# Side-chain changes in a nanobody against the acetyltransferase NatC

The target was the N-terminal methionine N(alpha)-acetyltransferase NatC from Pleosporineae.

Target sequence: MADSNHGGGAAKEAVELSYVQYEGTQEEQYLPSIRQLIGKDLSEPYSIYVYRYFLYQWGDLCFMTLDKDDNLIGVIISKLEPHRSGTYRGYIAMLAVQESYRGKGIASKLVSMAIDAMAARNADEVVLETEITNTASLKLYERLGFLRSKKLHRYYLNGNAAYRLILYLKEGTALKRPEGGHMHDMGMGMSDMQCVDEAGLIL

Starting nanobody (VHH): EVQLVESGGGLVQPGRSLTLSCAASGFTSGFIMMGWYRQAPGKQRELVAAIVDSGTIYADSVKGRFTISRDNAKNSIYLQMNSLRPEDTALYYCAAMSLLLRRTYWGQGTQVTVSS

A model of the two together, with the target as the first chain:
Amino acid sequence: MADSNHGGGAAKEAVELSYVQYEGTQEEQYLPSIRQLIGKDLSEPYSIYVYRYFLYQWGDLCFMTLDKDDNLIGVIISKLEPHRSGTYRGYIAMLAVQESYRGKGIASKLVSMAIDAMAARNADEVVLETEITNTASLKLYERLGFLRSKKLHRYYLNGNAAYRLILYLKEGTALKRPEGGHMHDMGMGMSDMQCVDEAGLIL
Amino acid sequence: EVQLVESGGGLVQPGRSLTLSCAASGFTSGFIMMGWYRQAPGKQRELVAAIVDSGTIYADSVKGRFTISRDNAKNSIYLQMNSLRPEDTALYYCAAMSLLLRRTYWGQGTQVTVSS
Repeated sequence: MADSNHGGGAAKEAVELSYVQYEGTQEEQYLPSIRQLIGKDLSEPYSIYVYRYFLYQWGDLCFMTLDKDDNLIGVIISKLEPHRSGTYRGYIAMLAVQESYRGKGIASKLVSMAIDAMAARNADEVVLETEITNTASLKLYERLGFLRSKKLHRYYLNGNAAYRLILYLKEGTALKRPEGGHMHDMGMGMSDMQCVDEAGLIL
Repeated sequence: EVQLVESGGGLVQPGRSLTLSCAASGFTSGFIMMGWYRQAPGKQRELVAAIVDSGTIYADSVKGRFTISRDNAKNSIYLQMNSLRPEDTALYYCAAMSLLLRRTYWGQGTQVTVSS
């Protein structure tokens, strides 16, 4: 290596990151940073009550990336609750990583930790929505096995079209023929299976 | 385009009641939270009441006096305000929050004045 002035201390490689579960007893310490990190990309910040809605009920499904000085580098906010289709559905509500730390696998690790936590609480599936122009988001989630289950058309949105992405966590539910699942004859909506077929999967 | 239109504000005497309405139009699917905020002169905007998937949220100052409700067929939410007090005087805003669209949508506001 002929020129290492750019790496003239291991400063660019010395960043030590920790991944921690959100704990509600530390709301005063963490919530302002979470709001600031997520709010950077918003034209108006979400109400603090949106964050509290998730964090008070599903703080154990929310994870943070911190640097050595406890600065917030990344965050994922999720929920898990029964869905009308009869499944126990995880939902990734928010995911943010500091711009200068992108491309280092932080988002993927946060997503994997949230998925693991939701699976441990017996989730059947995990969903999220993202705009079709958000190629980084699509690439991130599709590499983790998410499928495009539905397209939300532009004229229903105040902007670009969007995809609903879904990850099935239970054996035999993804891409299943109708006669192969118990949902086939339950008399309940089968929209998730139909949406997978209608969304036109790209893997 | 999402639009929120409030109505029902006005001047009322202390101890009386008032019902606010907010009608939503445009893409209304996927709101994580819909509710009412208020801003009194010289104060910051504060949450009054909200509907989320798991139920309702109320500010402590209005619990037991105000009730939020939703009519999905009309894409509307309502705020029933009972036992009104002078400190309830504010501009009341309807708000809807969409994680998909990464935006909060606000109405223009409706004035509530509680005074003799």

The site included the target's Leu42–Ser47 loop, a helical patch bearing Tyr49, Val50, Tyr53 and Phe54, and strands carrying Lys79, Met94 and Glu129. Numbering is sequential along each chain and follows no antibody scheme. All structures and effects on binding were computed, and none was checked experimentally.

Each round modified the baseline, meaning the best design up to that point.

## Round 1: Y105H

Y105H was expected to hurt binding greatly. The binder's CDR3 residue Tyr105 had hydrogen-bonded to target Asn158. The shorter histidine may not have reached that partner, but no reliable pose emerged to show this.

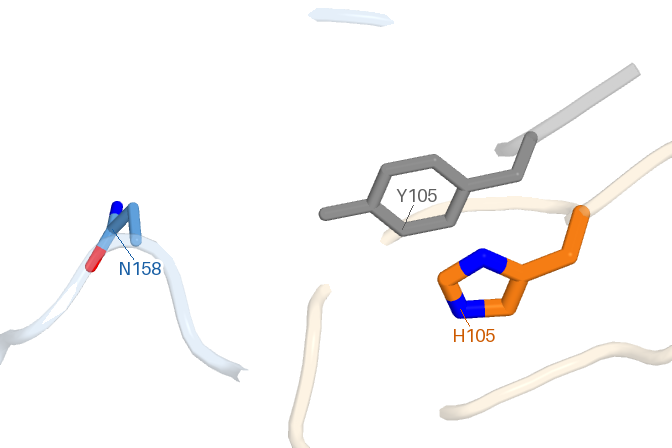
Y105H beside target Asn158, with the old side chain gray, the new one orange and the target blue. These views use one predicted model apiece and draw its polar contacts as dashes; a bond that most other predictions lack is treated as absent in the text.

## Round 2: M97S

The predicted effect of M97S was positive, and it entered the baseline. In CDR3, Met97 had rested against target Tyr46, Ser47 and Val50, whereas serine touched only Tyr46. The binder shifted, and its Thr104 formed a main-chain hydrogen bond with target Glu44. A polar residue may have suited this loop's backbone better.

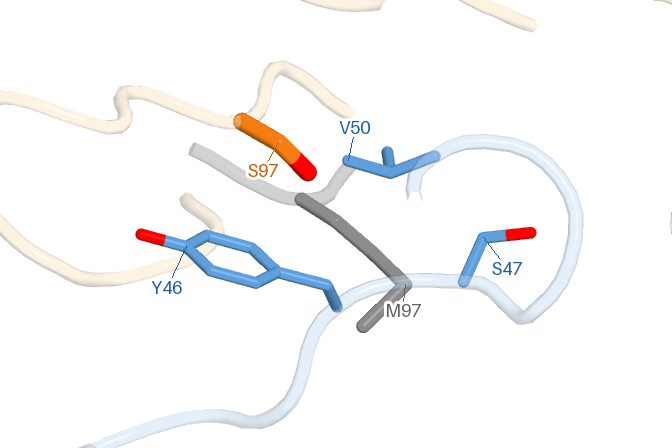
M97S with target Tyr46, Ser47 and Val50.

## Round 3: D53Y and R102M

Together, D53Y and R102M had a strongly negative predicted effect. In CDR2, Asp53 had hydrogen-bonded to target Tyr53; the new tyrosine still touched that residue but bonded to target Lys79. Binder Met102 kept arginine's contact with target Leu42, while the main-chain bond to target Glu44 disappeared. Neither change could be blamed alone.

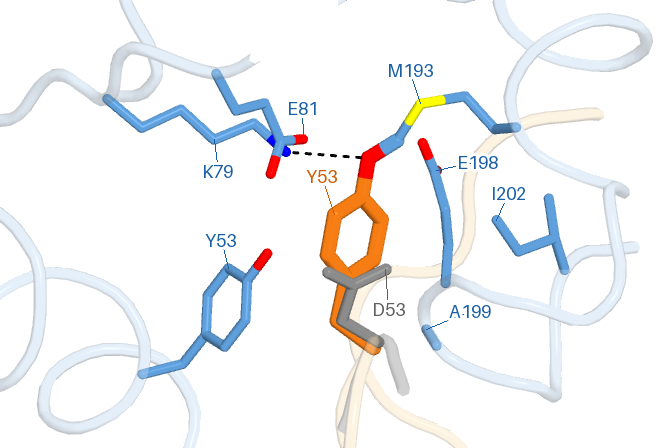
D53Y near target Tyr53, Lys79 and Glu81.

## Round 4: D53V

On its own, D53V was expected to hurt considerably. Valine stayed against target Tyr53 and reached Gly200, but could not make aspartate's hydrogen bond. Removing a negative charge near target Glu81 and gaining contacts with the target's C-terminal tail did not compensate, suggesting that the carboxylate was useful.

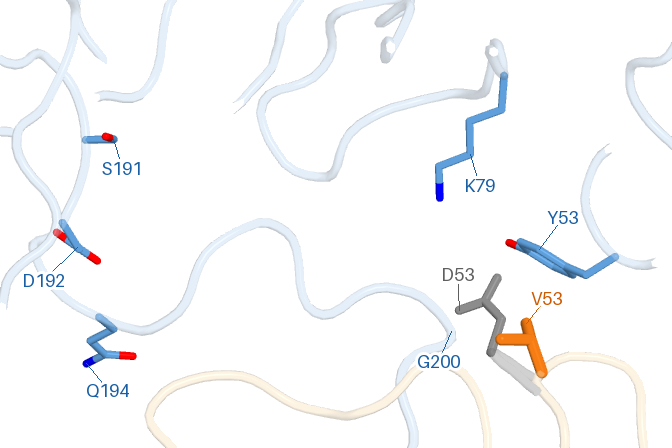
D53V with target Tyr53, Lys79 and Gly200.

## Round 5: S98R, L101H and Y105F

A large negative effect was predicted for S98R, L101H and Y105F. Of these CDR3 residues, only Ser98 had a stable contact in the baseline, a backbone hydrogen bond to target Tyr46. Arginine might have crowded that spot, but the variant could not be placed reliably.

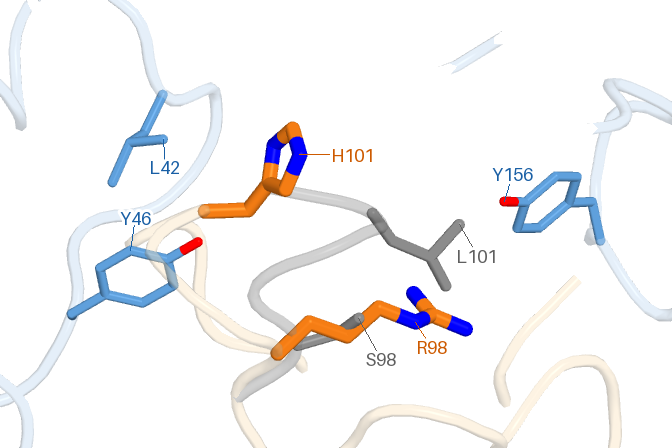
S98R and L101H laid onto the baseline pose, near target Leu42, Tyr46 and Tyr156.

## Round 6: L99V

L99V was expected to hurt badly. In CDR3, Leu99 had nestled among target Tyr46, Phe54 and Met94. Valine instead touched target Ala93 and made a backbone hydrogen bond to Tyr46. It was probably too short to fill this hydrophobic pocket.

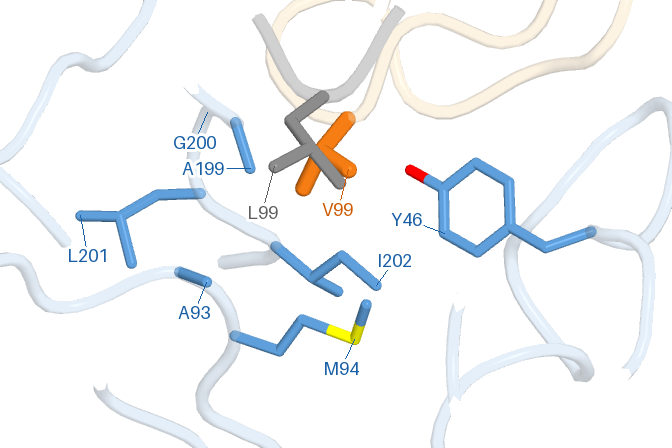
L99V among target Tyr46, Ala93 and Met94.

## Round 7: L99W and R102D

For L99W with R102D, the predicted effect was sharply negative. No dependable pose was found. Tryptophan may have overfilled the pocket that held binder Leu99, or aspartate may have poorly replaced arginine's long chain against target Leu42.

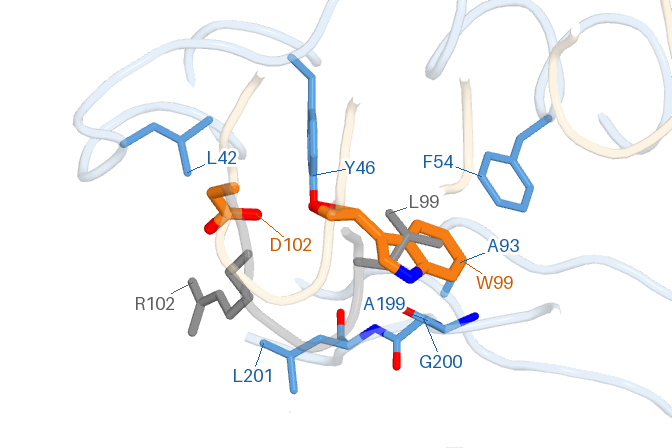
L99W and R102D with target Leu42, Tyr46 and Phe54.

## Round 8: T104H

T104H was predicted to be neutral and was not kept. Binder Thr104 had hydrogen-bonded to the backbones of target Glu44 and Pro45, whereas histidine simply lay against Glu44. A new contact between binder Leu100 and target Thr130 may have helped offset the loss.

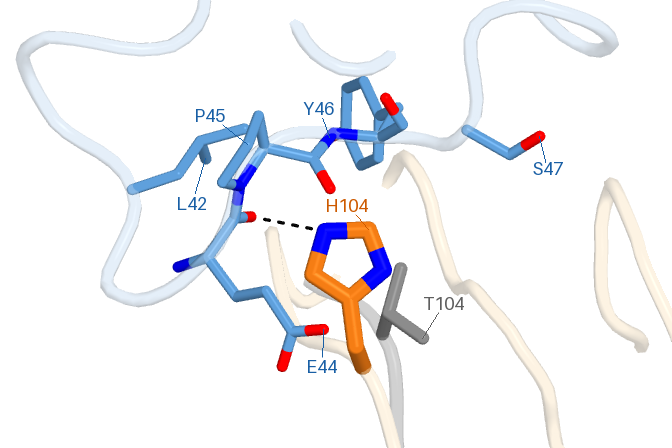
T104H beside target Glu44 and Pro45.

## Round 9: D53N and S98Q

Combining D53N and S98Q was expected to hurt substantially. Binder Asn53 and Gln98 preserved the hydrogen bonds to target Tyr53 and Tyr46, respectively, so their own contacts did not explain the result. The lost charge may have mattered, as may the shift that separated binder Met33 from target Tyr49.

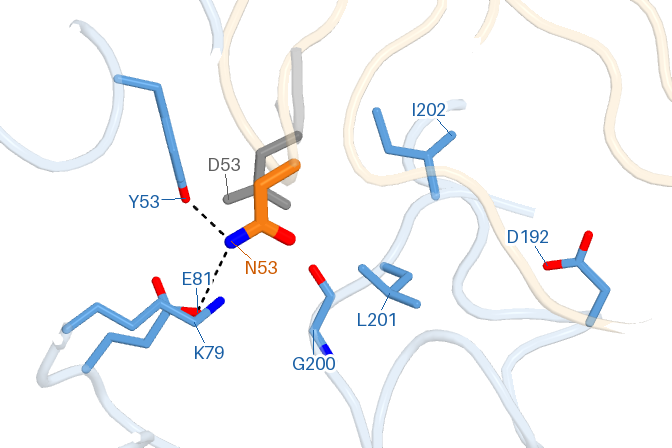
D53N near target Tyr53, Lys79 and Glu81.

## Round 10: G30I

G30I made essentially no predicted difference, and the baseline stood. In CDR1, Gly30 had lacked a consistent partner, while isoleucine reached target Glu198 and Leu201. These contacts with the tail apparently added little.

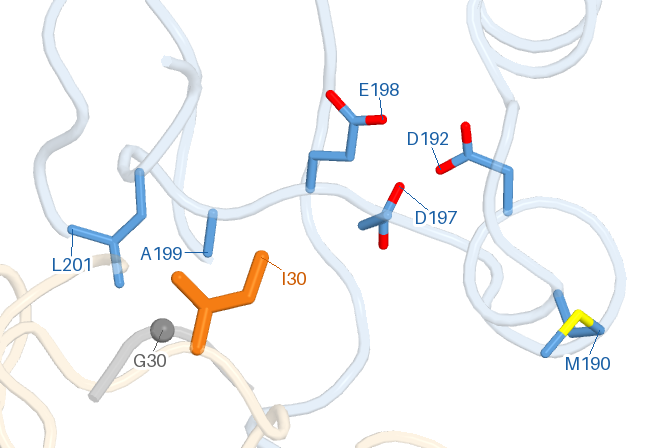
G30I with target Glu198 and Leu201.

## Round 11: M33F and G55T

M33F and G55T together were expected to help, and both were carried forward. In CDR1, Phe33 kept methionine's contacts with target Ser47 and Val50, while binder Val52 took over the contact with target Tyr49. In CDR2, Thr55 grazed target Tyr53, where glycine had made no lasting contact. The rigid ring may have fitted the helical patch better, although neither change was tested alone.

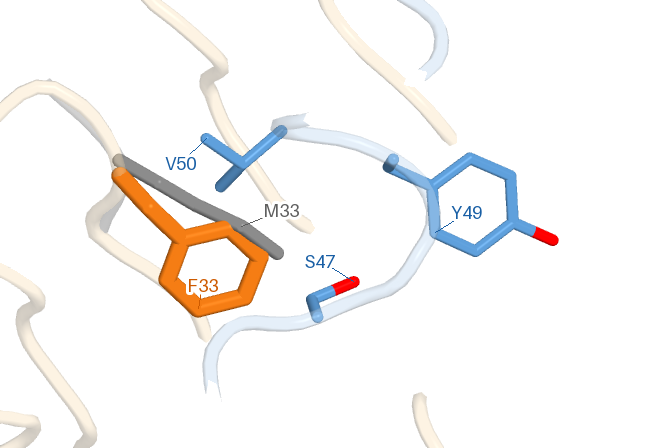
M33F beside target Ser47, Tyr49 and Val50.

## Round 12: S97W and R103F

The predicted effect of S97W plus R103F was severely negative. Binder Ser97 had sat against target Tyr46, and binder Arg103 had only brushed target Ser43 and Tyr46. The variant had no trustworthy pose, perhaps because the aromatic rings were too bulky beside this loop.

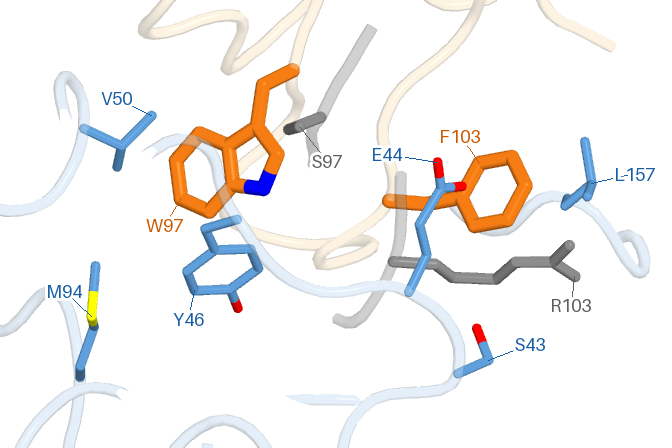
S97W and R103F near target Ser43, Glu44 and Tyr46.

## Round 13: L101N and R102S

L101N with R102S was expected to hurt markedly. Binder Asn101 exchanged leucine's faint contacts for packing against target Tyr156. Binder Ser102 still met target Leu42 but, unlike arginine, missed Leu203. Binder Ile32 and Val52 also lost contacts with the target's helical tyrosines, so the cost may have extended beyond CDR3.

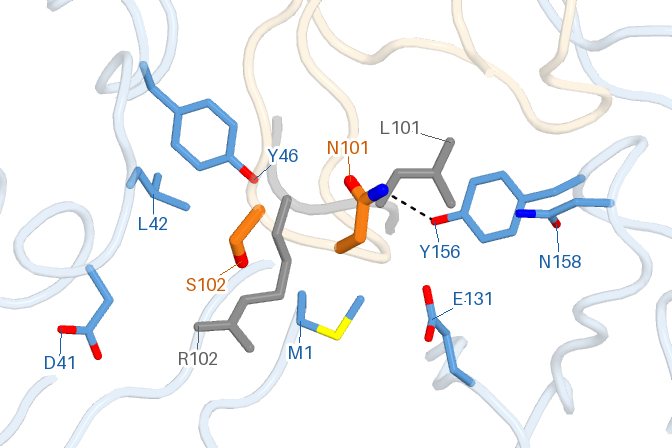
L101N and R102S with target Leu42, Glu131, Tyr156 and Asn158.

## Round 14: G30S, V52I and L100Y

A negative effect was predicted for G30S, V52I and L100Y. Binder Ser30 found no stable partner, and Ile52 matched valine's contacts with target Tyr49 and Tyr53. Binder Tyr100 kept target Glu129 and Ala162 but traded Thr130 and Glu131 for Arg154. Leucine may have fitted these strands better, though that change was not isolated.

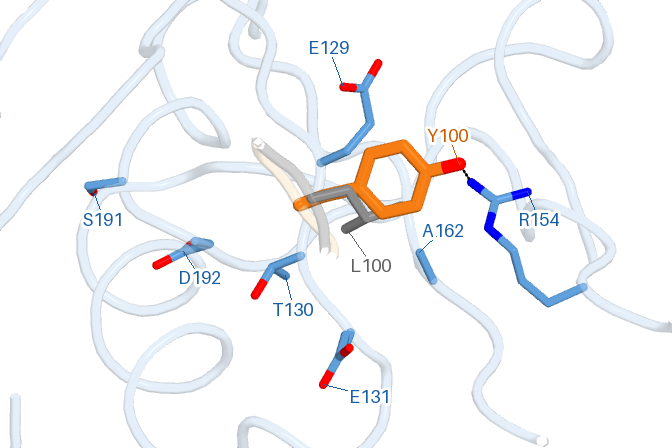
L100Y among target Glu129, Thr130, Glu131, Arg154 and Ala162.

## Round 15: G30S, S97Q and T104S

G30S, S97Q and T104S were jointly expected to help, and all entered the baseline. Binder Gln97 retained the packing against target Tyr46 and added hydrogen bonds to the backbones of Pro45 and Ser47. Binder Ser30 made no lasting contact, and Ser104 touched target Glu44 as threonine had. Glutamine's longer polar reach was a plausible but unproven source of the gain.

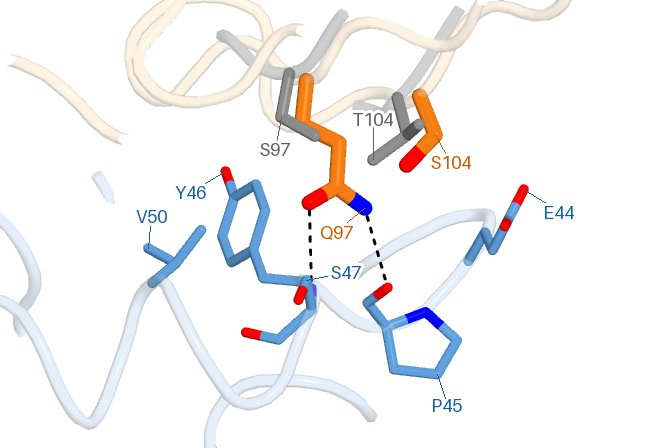
S97Q and T104S along target Glu44, Pro45, Tyr46 and Ser47.

## Round 16: S29F

The predicted effect of S29F was negligible, and it was not retained. In CDR1, Ser29 had no regular partner, whereas phenylalanine met target Leu152. This contact may have been too peripheral to matter.

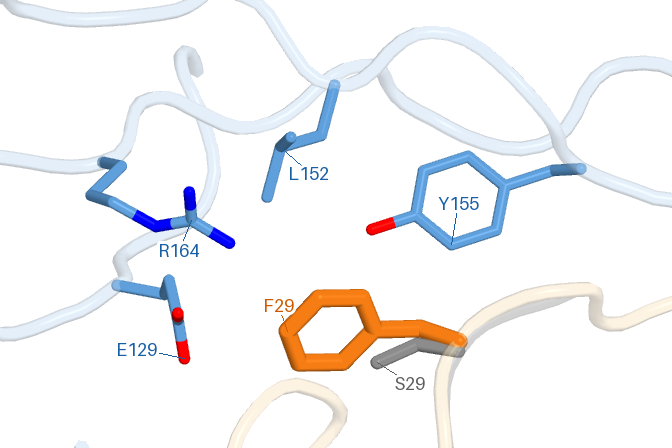
S29F near target Leu152 and Tyr155.

## The design with G30S, M33F, G55T, M97Q and T104S

The best design came from round 15 and was predicted to bind far better than the starting nanobody.

Final sequence: EVQLVESGGGLVQPGRSLTLSCAASGFTSSFIFMGWYRQAPGKQRELVAAIVDSTTIYADSVKGRFTISRDNAKNSIYLQMNSLRPEDTALYYCAAQSLLLRRSYWGQGTQVTVSS

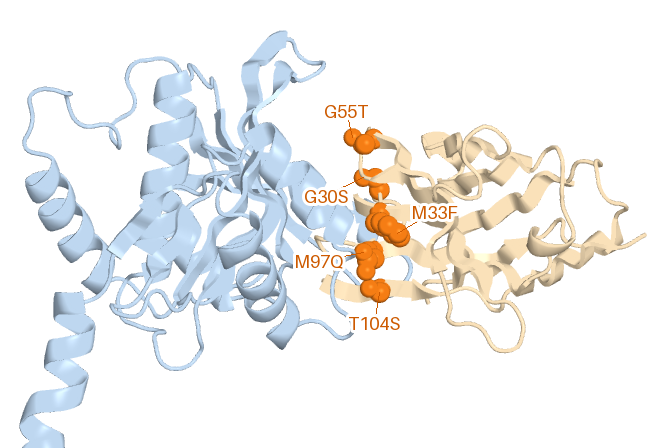
The final complex, with the target pale blue, the binder pale orange and side chains that differ from the start as orange spheres.

The predictions favored a CDR3 combining polar bonding with medium-sized hydrophobic residues. Binder Gln97 bonded to the target's loop backbone, Leu99 occupied the pocket formed by target Tyr46, Phe54 and Met94, and binder Leu100 covered the strands. Binder Ser98 and Trp106 hydrogen-bonded to the loop, while the long Arg102 reached target Leu42 and Leu203. Every variant lacking that arginine fared much worse, though each carried another change.

Against the helical patch, the predictions favored hydrophobic binder residues at 32, 33 and 52. They also favored binder Asp53, which in the final model hydrogen-bonded to target Tyr53 and formed a salt bridge with target Lys79.

They disfavored valine at binder positions 53 and 99, histidine at 105, and combinations placing tryptophan at 97 or 99. Extra hydrophobic contacts from binder positions 29 and 30 brought no predicted benefit.